How does a binder grip a set of helices where greasy leucines, isoleucines and a tryptophan lie right beside polar serines, threonines and an asparagine? Covering the hydrocarbon releases water favorably, but every polar group buried along with it needs a new partner. That is the problem posed by our target, a HEPN domain-containing protein from Bacteria division TA06.

Here is the target sequence: MKIAQILTAHGLDWAHNLAYNSMLQSCLALMQVHGYRTRGPERHKTAIMFAQSVLGEAWKSRLKRLDRIRRRRHRAVYEVAGLVSEQEATDSISLAIEFSSEILR

And here is the nanobody we start from: EVQLVESGGGLVQTGGSLRLSCTASGSLSDLPAAGWYRQVPGTQYELVAGIFFDDVAEYEDSVKGRFTISRDNAKNTLYLQMNSLKPEDTGMYYCAGWSLRRRRLSWGQGTQVTVSS

Folding the sequences together gives this model.
Amino acid sequence: MKIAQILTAHGLDWAHNLAYNSMLQSCLALMQVHGYRTRGPERHKTAIMFAQSVLGEAWKSRLKRLDRIRRRRHRAVYEVAGLVSEQEATDSISLAIEFSSEILR
Amino acid sequence: EVQLVESGGGLVQTGGSLRLSCTASGSLSDLPAAGWYRQVPGTQYELVAGIFFDDVAEYEDSVKGRFTISRDNAKNTLYLQMNSLKPEDTGMYYCAGWSLRRRRLSWGQGTQVTVSS
């Protein structure tokens, strides 16, 4: 029971991070389809900005949510599990499914 | 509640390989985020590898290049191929999956991996 509680806290953070990385890969794929690549320490920011510049109004809110997640991760050092709520994990997974399924359409 | 059952653990020499399997009682496609955790003796639980439904994978730094996560939705099975094993990899390995429908994490009972010198 204690093990399950510890693994649940770590699992929320992990699920959120996995969803975030999936969304970043979707943005990088979009760049590659448009003939661009990015490197260096700011490559994730560049990929999100590129998506913002080429995708229309329907994507503006979703890309703003992704960029907010990126900024939060950039500020924090993750030493303690449990920073991500159940709602945050659910929201990020759902958003990542939308990115993976729709961004190249 | 989705049940997850691990198998494939065991005793192996340094440099050896093992393949862990995790079978889901429901559909693995209902777990868009799935992965493996471990507890190395004397340490906290740590993510070893995770995979998203679009096959994007994430690995802990110390296992990159040695471990490969994959899944087979037809067999409802998540895999962890572990190569070039080290004594530091010794621990209990747990399969985990996030159920989007139930909005909660499911865990298996664990499988022991022991890497001898």

Numbering runs sequentially along each chain and follows no antibody scheme. All structures and outcomes here come from computation, with nothing measured at the bench. Each round mutates the nanobody and compares the result with the best design so far, which we call the parent sequence.

We begin with Phe52→Asp, which ranks far lower. In the parent sequence, this CDR2 ring lies against Leu18, Ala19, Ser22, Ile93 and Ala96 of the target, bridging two helices. Aspartate yields no reliable model of the complex, plausibly because a small charged group is a poor match for so much hydrocarbon.

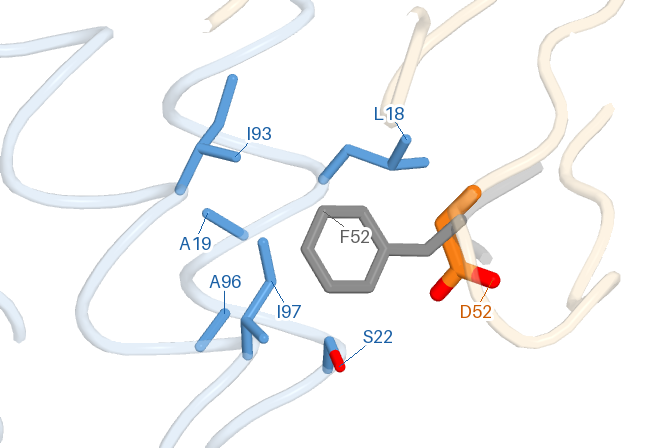
Phe52→Asp, with the old side chain gray, the new one orange, and target residues including Leu18, Ser22 and Ile93 blue. These views use one predicted model apiece and draw its polar contacts as dashes; the description keeps to bonds found in a majority of the models.

Round two tries Phe52→Val, and this too is expected to hurt badly. Again the nanobody cannot be placed with confidence. Being hydrophobic is evidently not enough here, and short, branched valine probably cannot reach the surface that the ring covers.

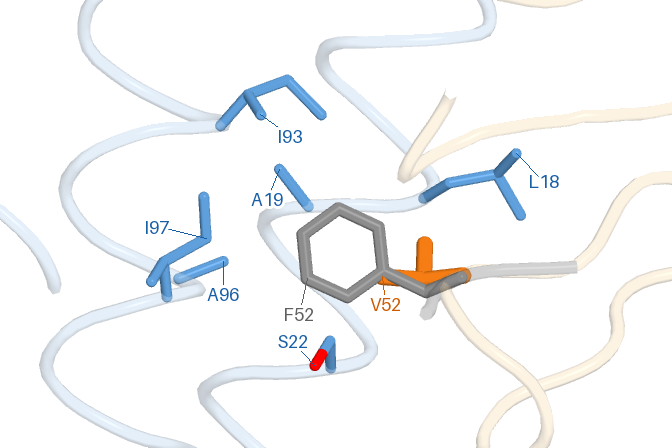
Phe52→Val among target residues Leu18, Ala19, Ile93 and Ala96.

Next comes Ala34→Tyr in CDR1, which ranks lower. The alanine only grazes the target's Trp14 and Leu18, and tyrosine, for all its size, only grazes Leu18. The ring may be awkward to accommodate, though these contacts do not settle the cause.

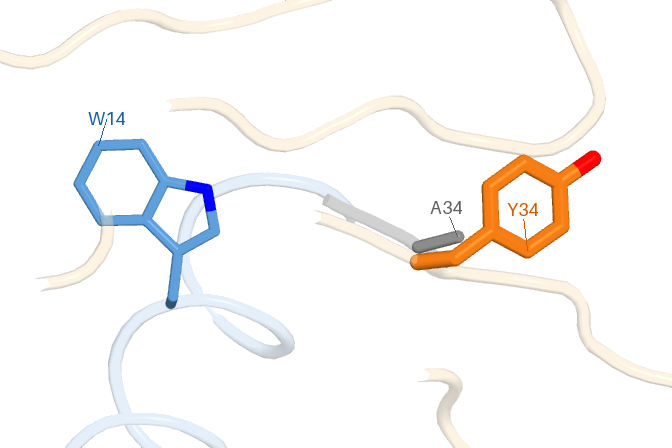
Ala34→Tyr near the target's Trp14.

In round four, Trp98→Phe ranks higher. This CDR3 residue keeps its hold on target Leu12, Ala89 and Ile93, and trades Ala15 for Thr90. Elsewhere, the nanobody's Pro32 reaches target Ile97, while its Leu105 leaves target Trp14. The smaller ring seems to settle more comfortably between the helices, and Phe98 enters the parent sequence.

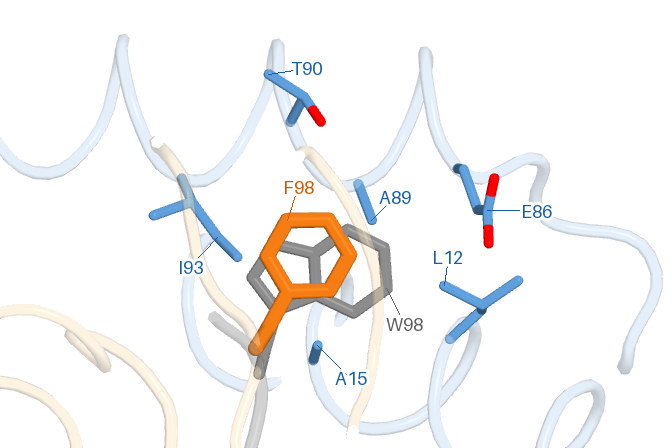
Trp98→Phe with target residues Leu12, Ala15, Ala89, Thr90 and Ile93.

Now take Phe52→Leu + Phe53→Tyr + Ala96→Leu + Phe98→Ala. Together they rank far lower. Leu52 retains only the target's Leu18, Ala98 scarcely reaches its Ile93, and the new Leu96 merely brushes its Gly11. There are polar gains: Tyr53 hydrogen-bonds to target Ser100 and the backbone of target Ala96, and the nanobody's Arg103 forms a salt bridge with target Asp91. These apparently cannot repay the lost packing, although we cannot blame any single mutation.

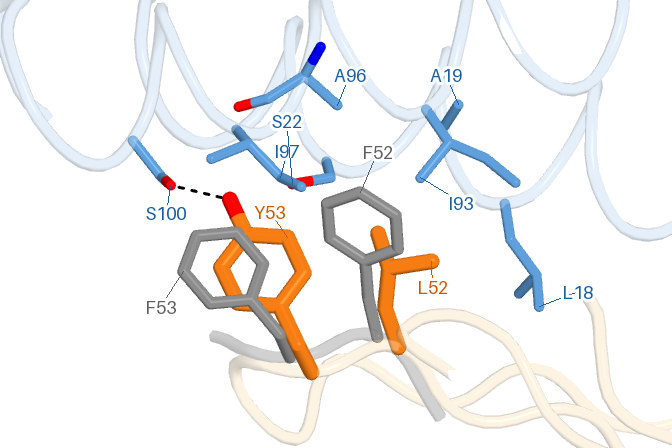
Phe52→Leu + Phe53→Tyr beside target residues Leu18, Ala96, Ile97 and Ser100.

Round six, Gly35→Phe, is expected to help. With no side chain, this CDR1 glycine hardly meets the target's Trp14, whereas phenylalanine rests against Trp14, Ala15 and Leu18. The nanobody's Tyr37 also gains hydrogen bonds to the target backbone at Leu7 and Gly11, though some packing is lost elsewhere. The likely benefit is that a ring fills vacant space over a nonpolar patch. We carry Phe35 forward.

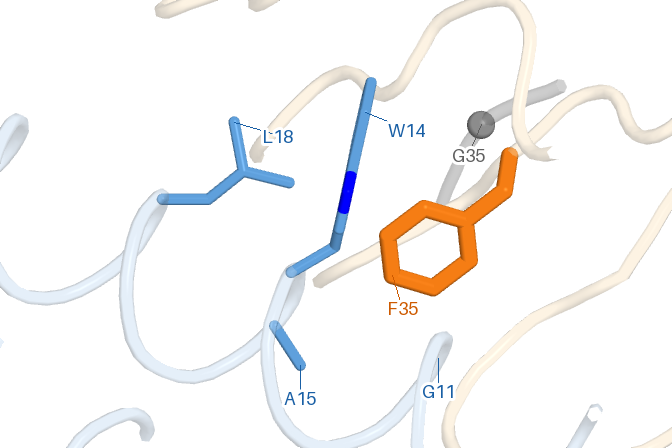
Gly35→Phe with target residues Gly11, Trp14, Ala15 and Leu18.

At the same position, Phe35→Val ranks lower than the new parent sequence. Valine still meets the target's Trp14 but gives up Ala15 and Leu18, which suggests that it fills too little of that space.

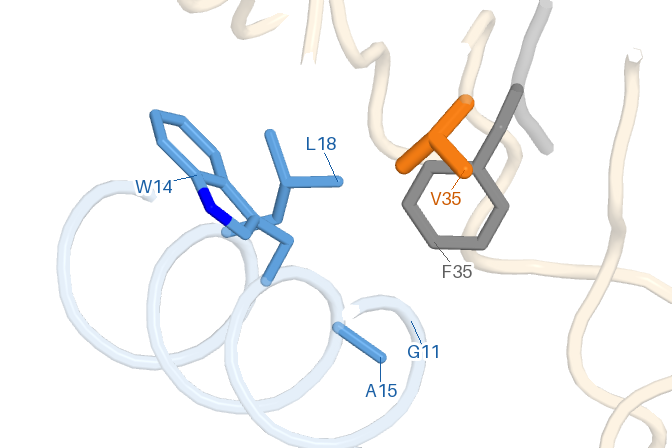
Phe35→Val facing the target's Trp14, Ala15 and Leu18.

Round eight combines Pro32→Trp + Phe53→Leu + Phe98→Asp + Leu100→Asn, and the set is expected to hurt greatly. No dependable structure emerges. In the parent sequence, Pro32, Phe98 and Leu100 all gather around the target's Ile93, while Phe53 covers its Ile97. Bringing a carboxylate and an amide onto that greasy surface is a plausible cause, but the bulky tryptophan could contribute too.

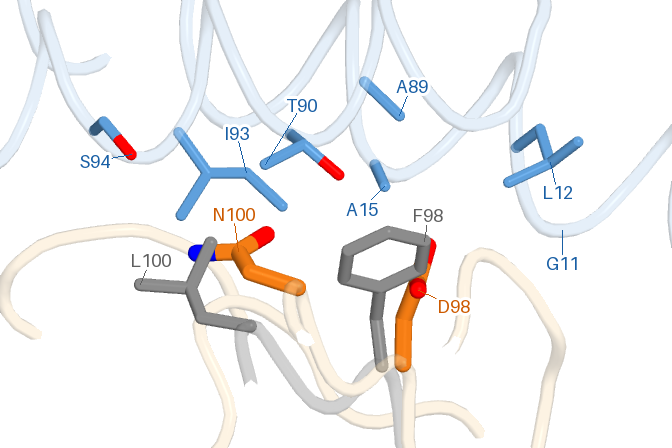
Phe98→Asp + Leu100→Asn, laid onto the parent sequence's pose, near target Leu12, Ala89, Thr90 and Ile93.

With Phe52→Gln, the design ranks far lower. Glutamine stays against the target's Leu18 and Ala19, and even hydrogen-bonds to the Leu18 backbone, but it lets go of Ser22, Ile93 and Ala96. That bond presumably does not cover the cost of putting a polar amide in a largely nonpolar hollow.

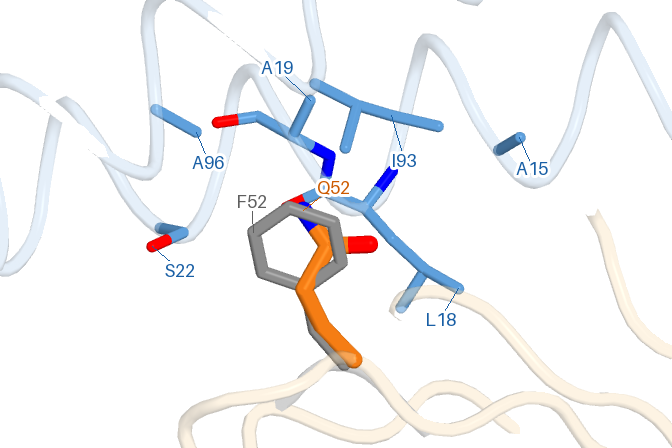
Phe52→Gln among target residues Leu18, Ala19, Ser22 and Ile93.

Round ten, Arg104→Asn, leaves the ranking essentially unchanged. Either side chain at this CDR3 position only skims the target's Glu86, so the opposite charges of arginine and glutamate seem to contribute little. The parent sequence keeps Arg104.

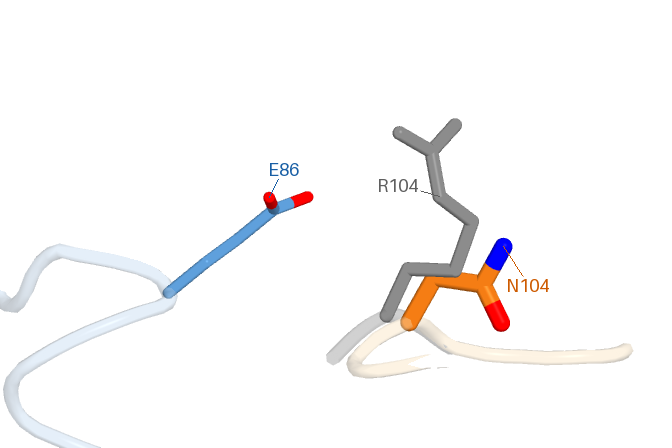
Arg104→Asn near the target's Glu86.

Then we have Phe52→Tyr + Ala57→Phe + Tyr59→Phe + Arg104→Glu, which ranks far lower. Tyr52 preserves most of the old ring's packing but loses target Ala96, and the nanobody's Asp54 loses its hydrogen bond to target Ser22. Neither new phenylalanine finds a lasting contact, and Glu104 sits loosely by the target's like-charged Glu86. The added hydroxyl may shift CDR2, but its effect cannot be separated from the others.

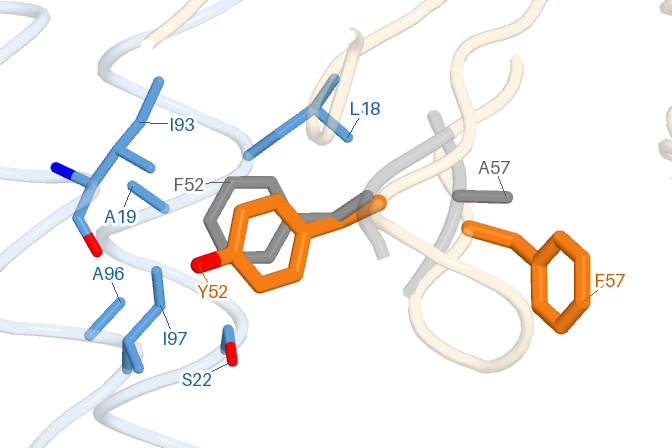
Phe52→Tyr + Ala57→Phe with target residues Leu18, Ser22, Ile93 and Ala96.

Round twelve brings Phe52→Leu + Leu100→Val + Arg104→Leu + Leu105→Arg, and it ranks about level with the parent sequence. Leu52 holds only the target's Leu18, and the mutated CDR3 residues all disengage, giving up packing against target Thr8, Gly11, Thr90 and Ile93. The nanobody's Phe53 does pick up target Ala96, but the contacts do not explain why so much loss is tolerated. Leucine can evidently serve at position 52 in this company. None of these mutations is kept.

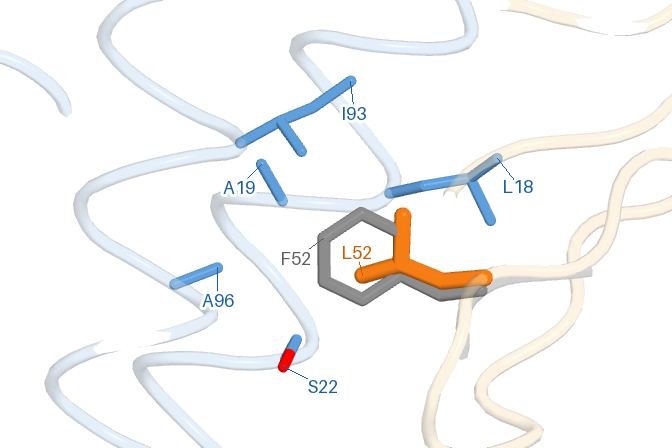
Phe52→Leu beside target residues Leu18, Ala19, Ser22 and Ile93.

The next mutation, Phe35→Arg, is expected to hurt severely. Where phenylalanine covers the target's Trp14, Ala15 and Leu18, arginine gives no trustworthy arrangement of the two proteins. It has ample size, so the trouble is probably its charge, which this patch offers nothing to balance.

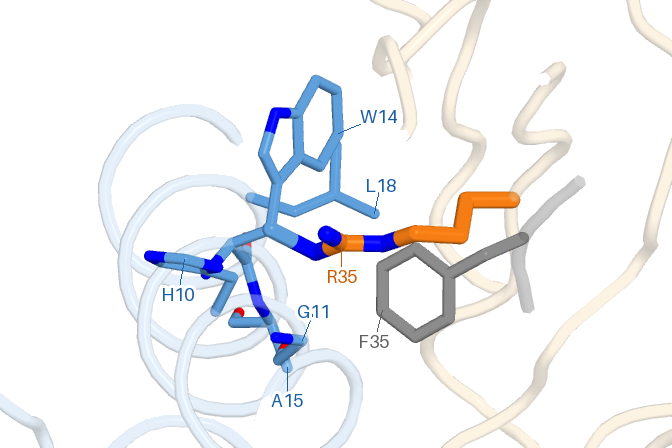
Phe35→Arg with target residues His10, Trp14, Ala15 and Leu18.

In round fourteen, Tyr59→Met makes no appreciable difference. Ring and flexible thioether alike have only a glancing contact with the target's Trp14, as we might expect at the rim of an interface. Tyr59 stays.

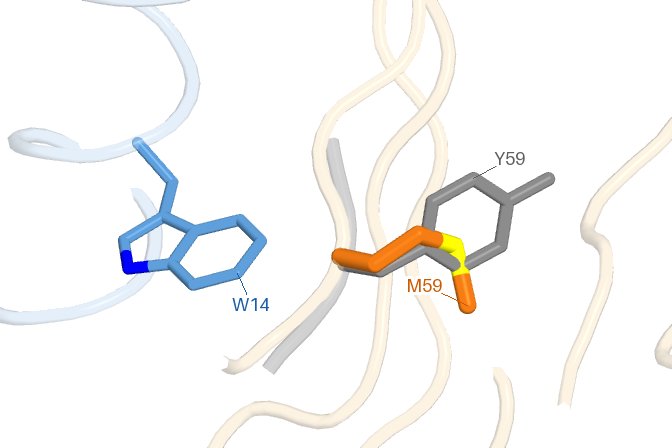
Tyr59→Met near the target's Trp14.

Ile51→Val also ranks about the same. Both residues lie at the fringe of the target's Leu18, so trimming away one carbon changes little at the interface, and the parent sequence retains isoleucine.

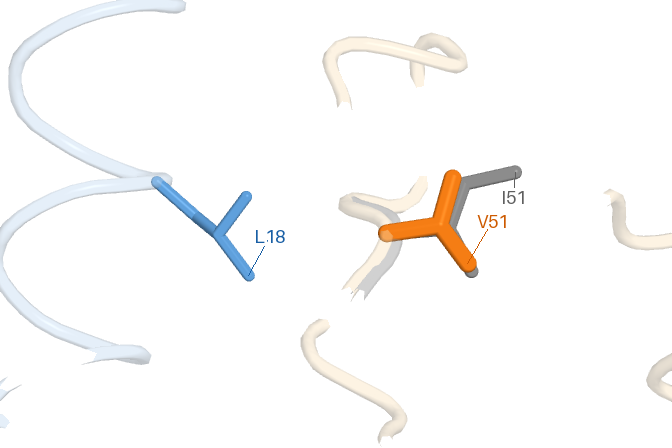
Ile51→Val near the target's Leu18.

Round sixteen makes it Ile51→Tyr, and the design ranks lower. Tyrosine engages target Leu18 no more than isoleucine does, while the nanobody's Glu58 shifts its packing from target Trp14 to Asn21. Perhaps a large ring disturbs the nanobody's own packing where valine does not, but the contacts give no clear answer.

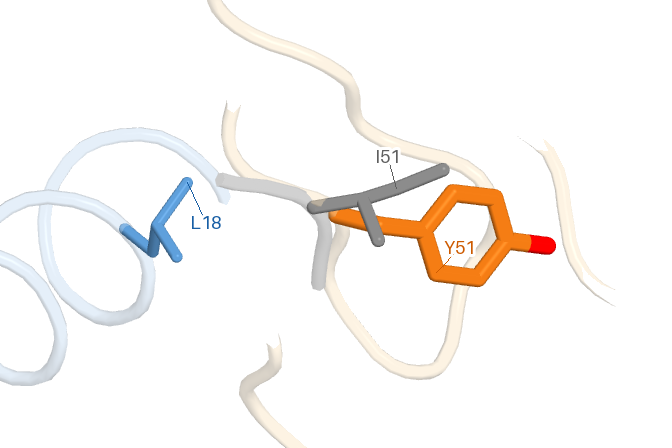
Ile51→Tyr alongside the target's Leu18.

Now consider Phe53→Leu + Asp55→Ala + Val56→His + Arg103→Glu. This combination ranks higher. His56 keeps valine's contacts with target Asn21 and Ser22 and extends to Gln25, a polar stretch that plausibly suits an imidazole. Leu53 only brushes target Ile97, Ala55 remains out of contact, and Glu103 still lies against target Thr90 but lacks arginine's hydrogen bond to Gln87.

CDR1 adjusts as well: Pro32 and Ala33 gain the target's Ile97 and Ile93, respectively, and Phe35 exchanges target Leu18 for Gly11. The nanobody's Tyr37 loses its hydrogen bonds to the target backbone. With gains and losses so mixed, the credit belongs to the set, and all four mutations join the parent sequence.

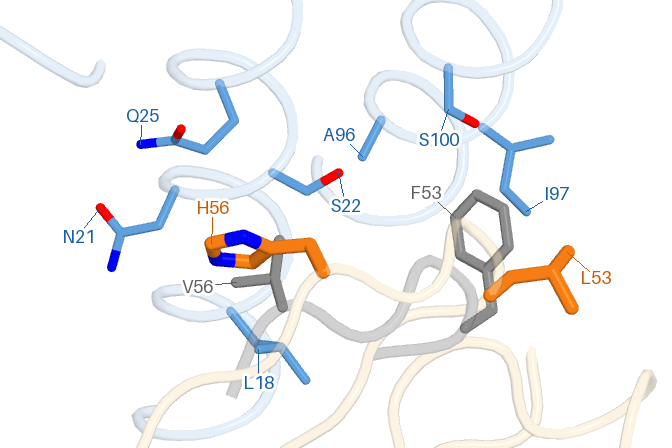
Val56→His + Phe53→Leu with target residues Asn21, Ser22, Gln25, Ile97 and Ser100.

Round eighteen, Phe35→Met + Leu53→Phe + Asp54→Thr + Arg104→Lys, ranks far lower. Met35 keeps target Trp14 and swaps Gly11 for Ala15, Phe53 returns to target Ile97, and Lys104 remains peripheral. Thr54, however, loses aspartate's hydrogen bond to target Ser22 and its contact with Ser100, and the nanobody's Phe52 slips off target Leu18 and Ile97. Losing that polar anchor may unseat CDR2, though removing the ring at position 35 could also matter.

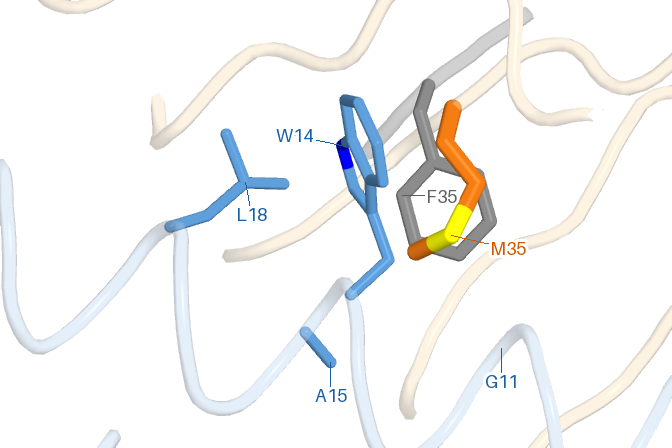
Phe35→Met facing target residues Gly11, Trp14, Ala15 and Leu18.

The best design overall is therefore the one from round seventeen, carrying Gly35→Phe + Phe53→Leu + Asp55→Ala + Val56→His + Trp98→Phe + Arg103→Glu. It ranks far higher than the starting nanobody, and its interface is predicted with confidence.

Here is its sequence: EVQLVESGGGLVQTGGSLRLSCTASGSLSDLPAAFWYRQVPGTQYELVAGIFLDAHAEYEDSVKGRFTISRDNAKNTLYLQMNSLKPEDTGMYYCAGFSLRRERLSWGQGTQVTVSS

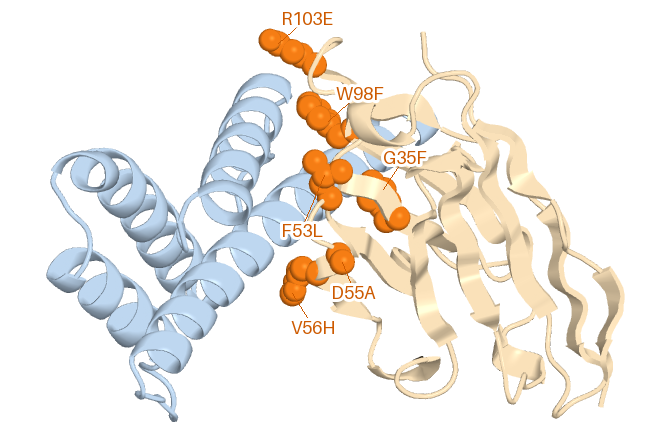
The whole final complex, with the target pale blue, the nanobody pale orange, and side chains that differ from the start as orange spheres.

So what does this target want from a binder? The predictions favor a hydrophobic core built on three nanobody phenylalanines. Phe52 bridges the target's Leu18 and Ile93, Phe35 lies against its Trp14, and Phe98, preferred to tryptophan, fits among its Leu12, Ala89, Thr90 and Ile93. Around them, the nanobody's Pro32, Ala33 and Leu100 add cover over target Ile93, and framework residues Tyr37, Tyr45 and Leu47 extend the interface across target Leu7 and Trp14.

At the polar edge, the favored design uses polar side chains: Asp54 hydrogen-bonds to target Ser22, Glu58 does so to target Asn21, and His56 reaches target Gln25, though none of these is tested alone. Nanobody positions 59 and 104 each accept a substitution with little effect, and position 51 accepts valine.

The predictions disfavor aspartate, glutamine or valine at binder position 52, where leucine holds level in only one combination. They also disfavor arginine or a small residue at 35, and tyrosine at 34 or 51. On this surface, they favor covering the nonpolar patches with side chains of the right size and leaving charges and hydrogen bonds to the edge.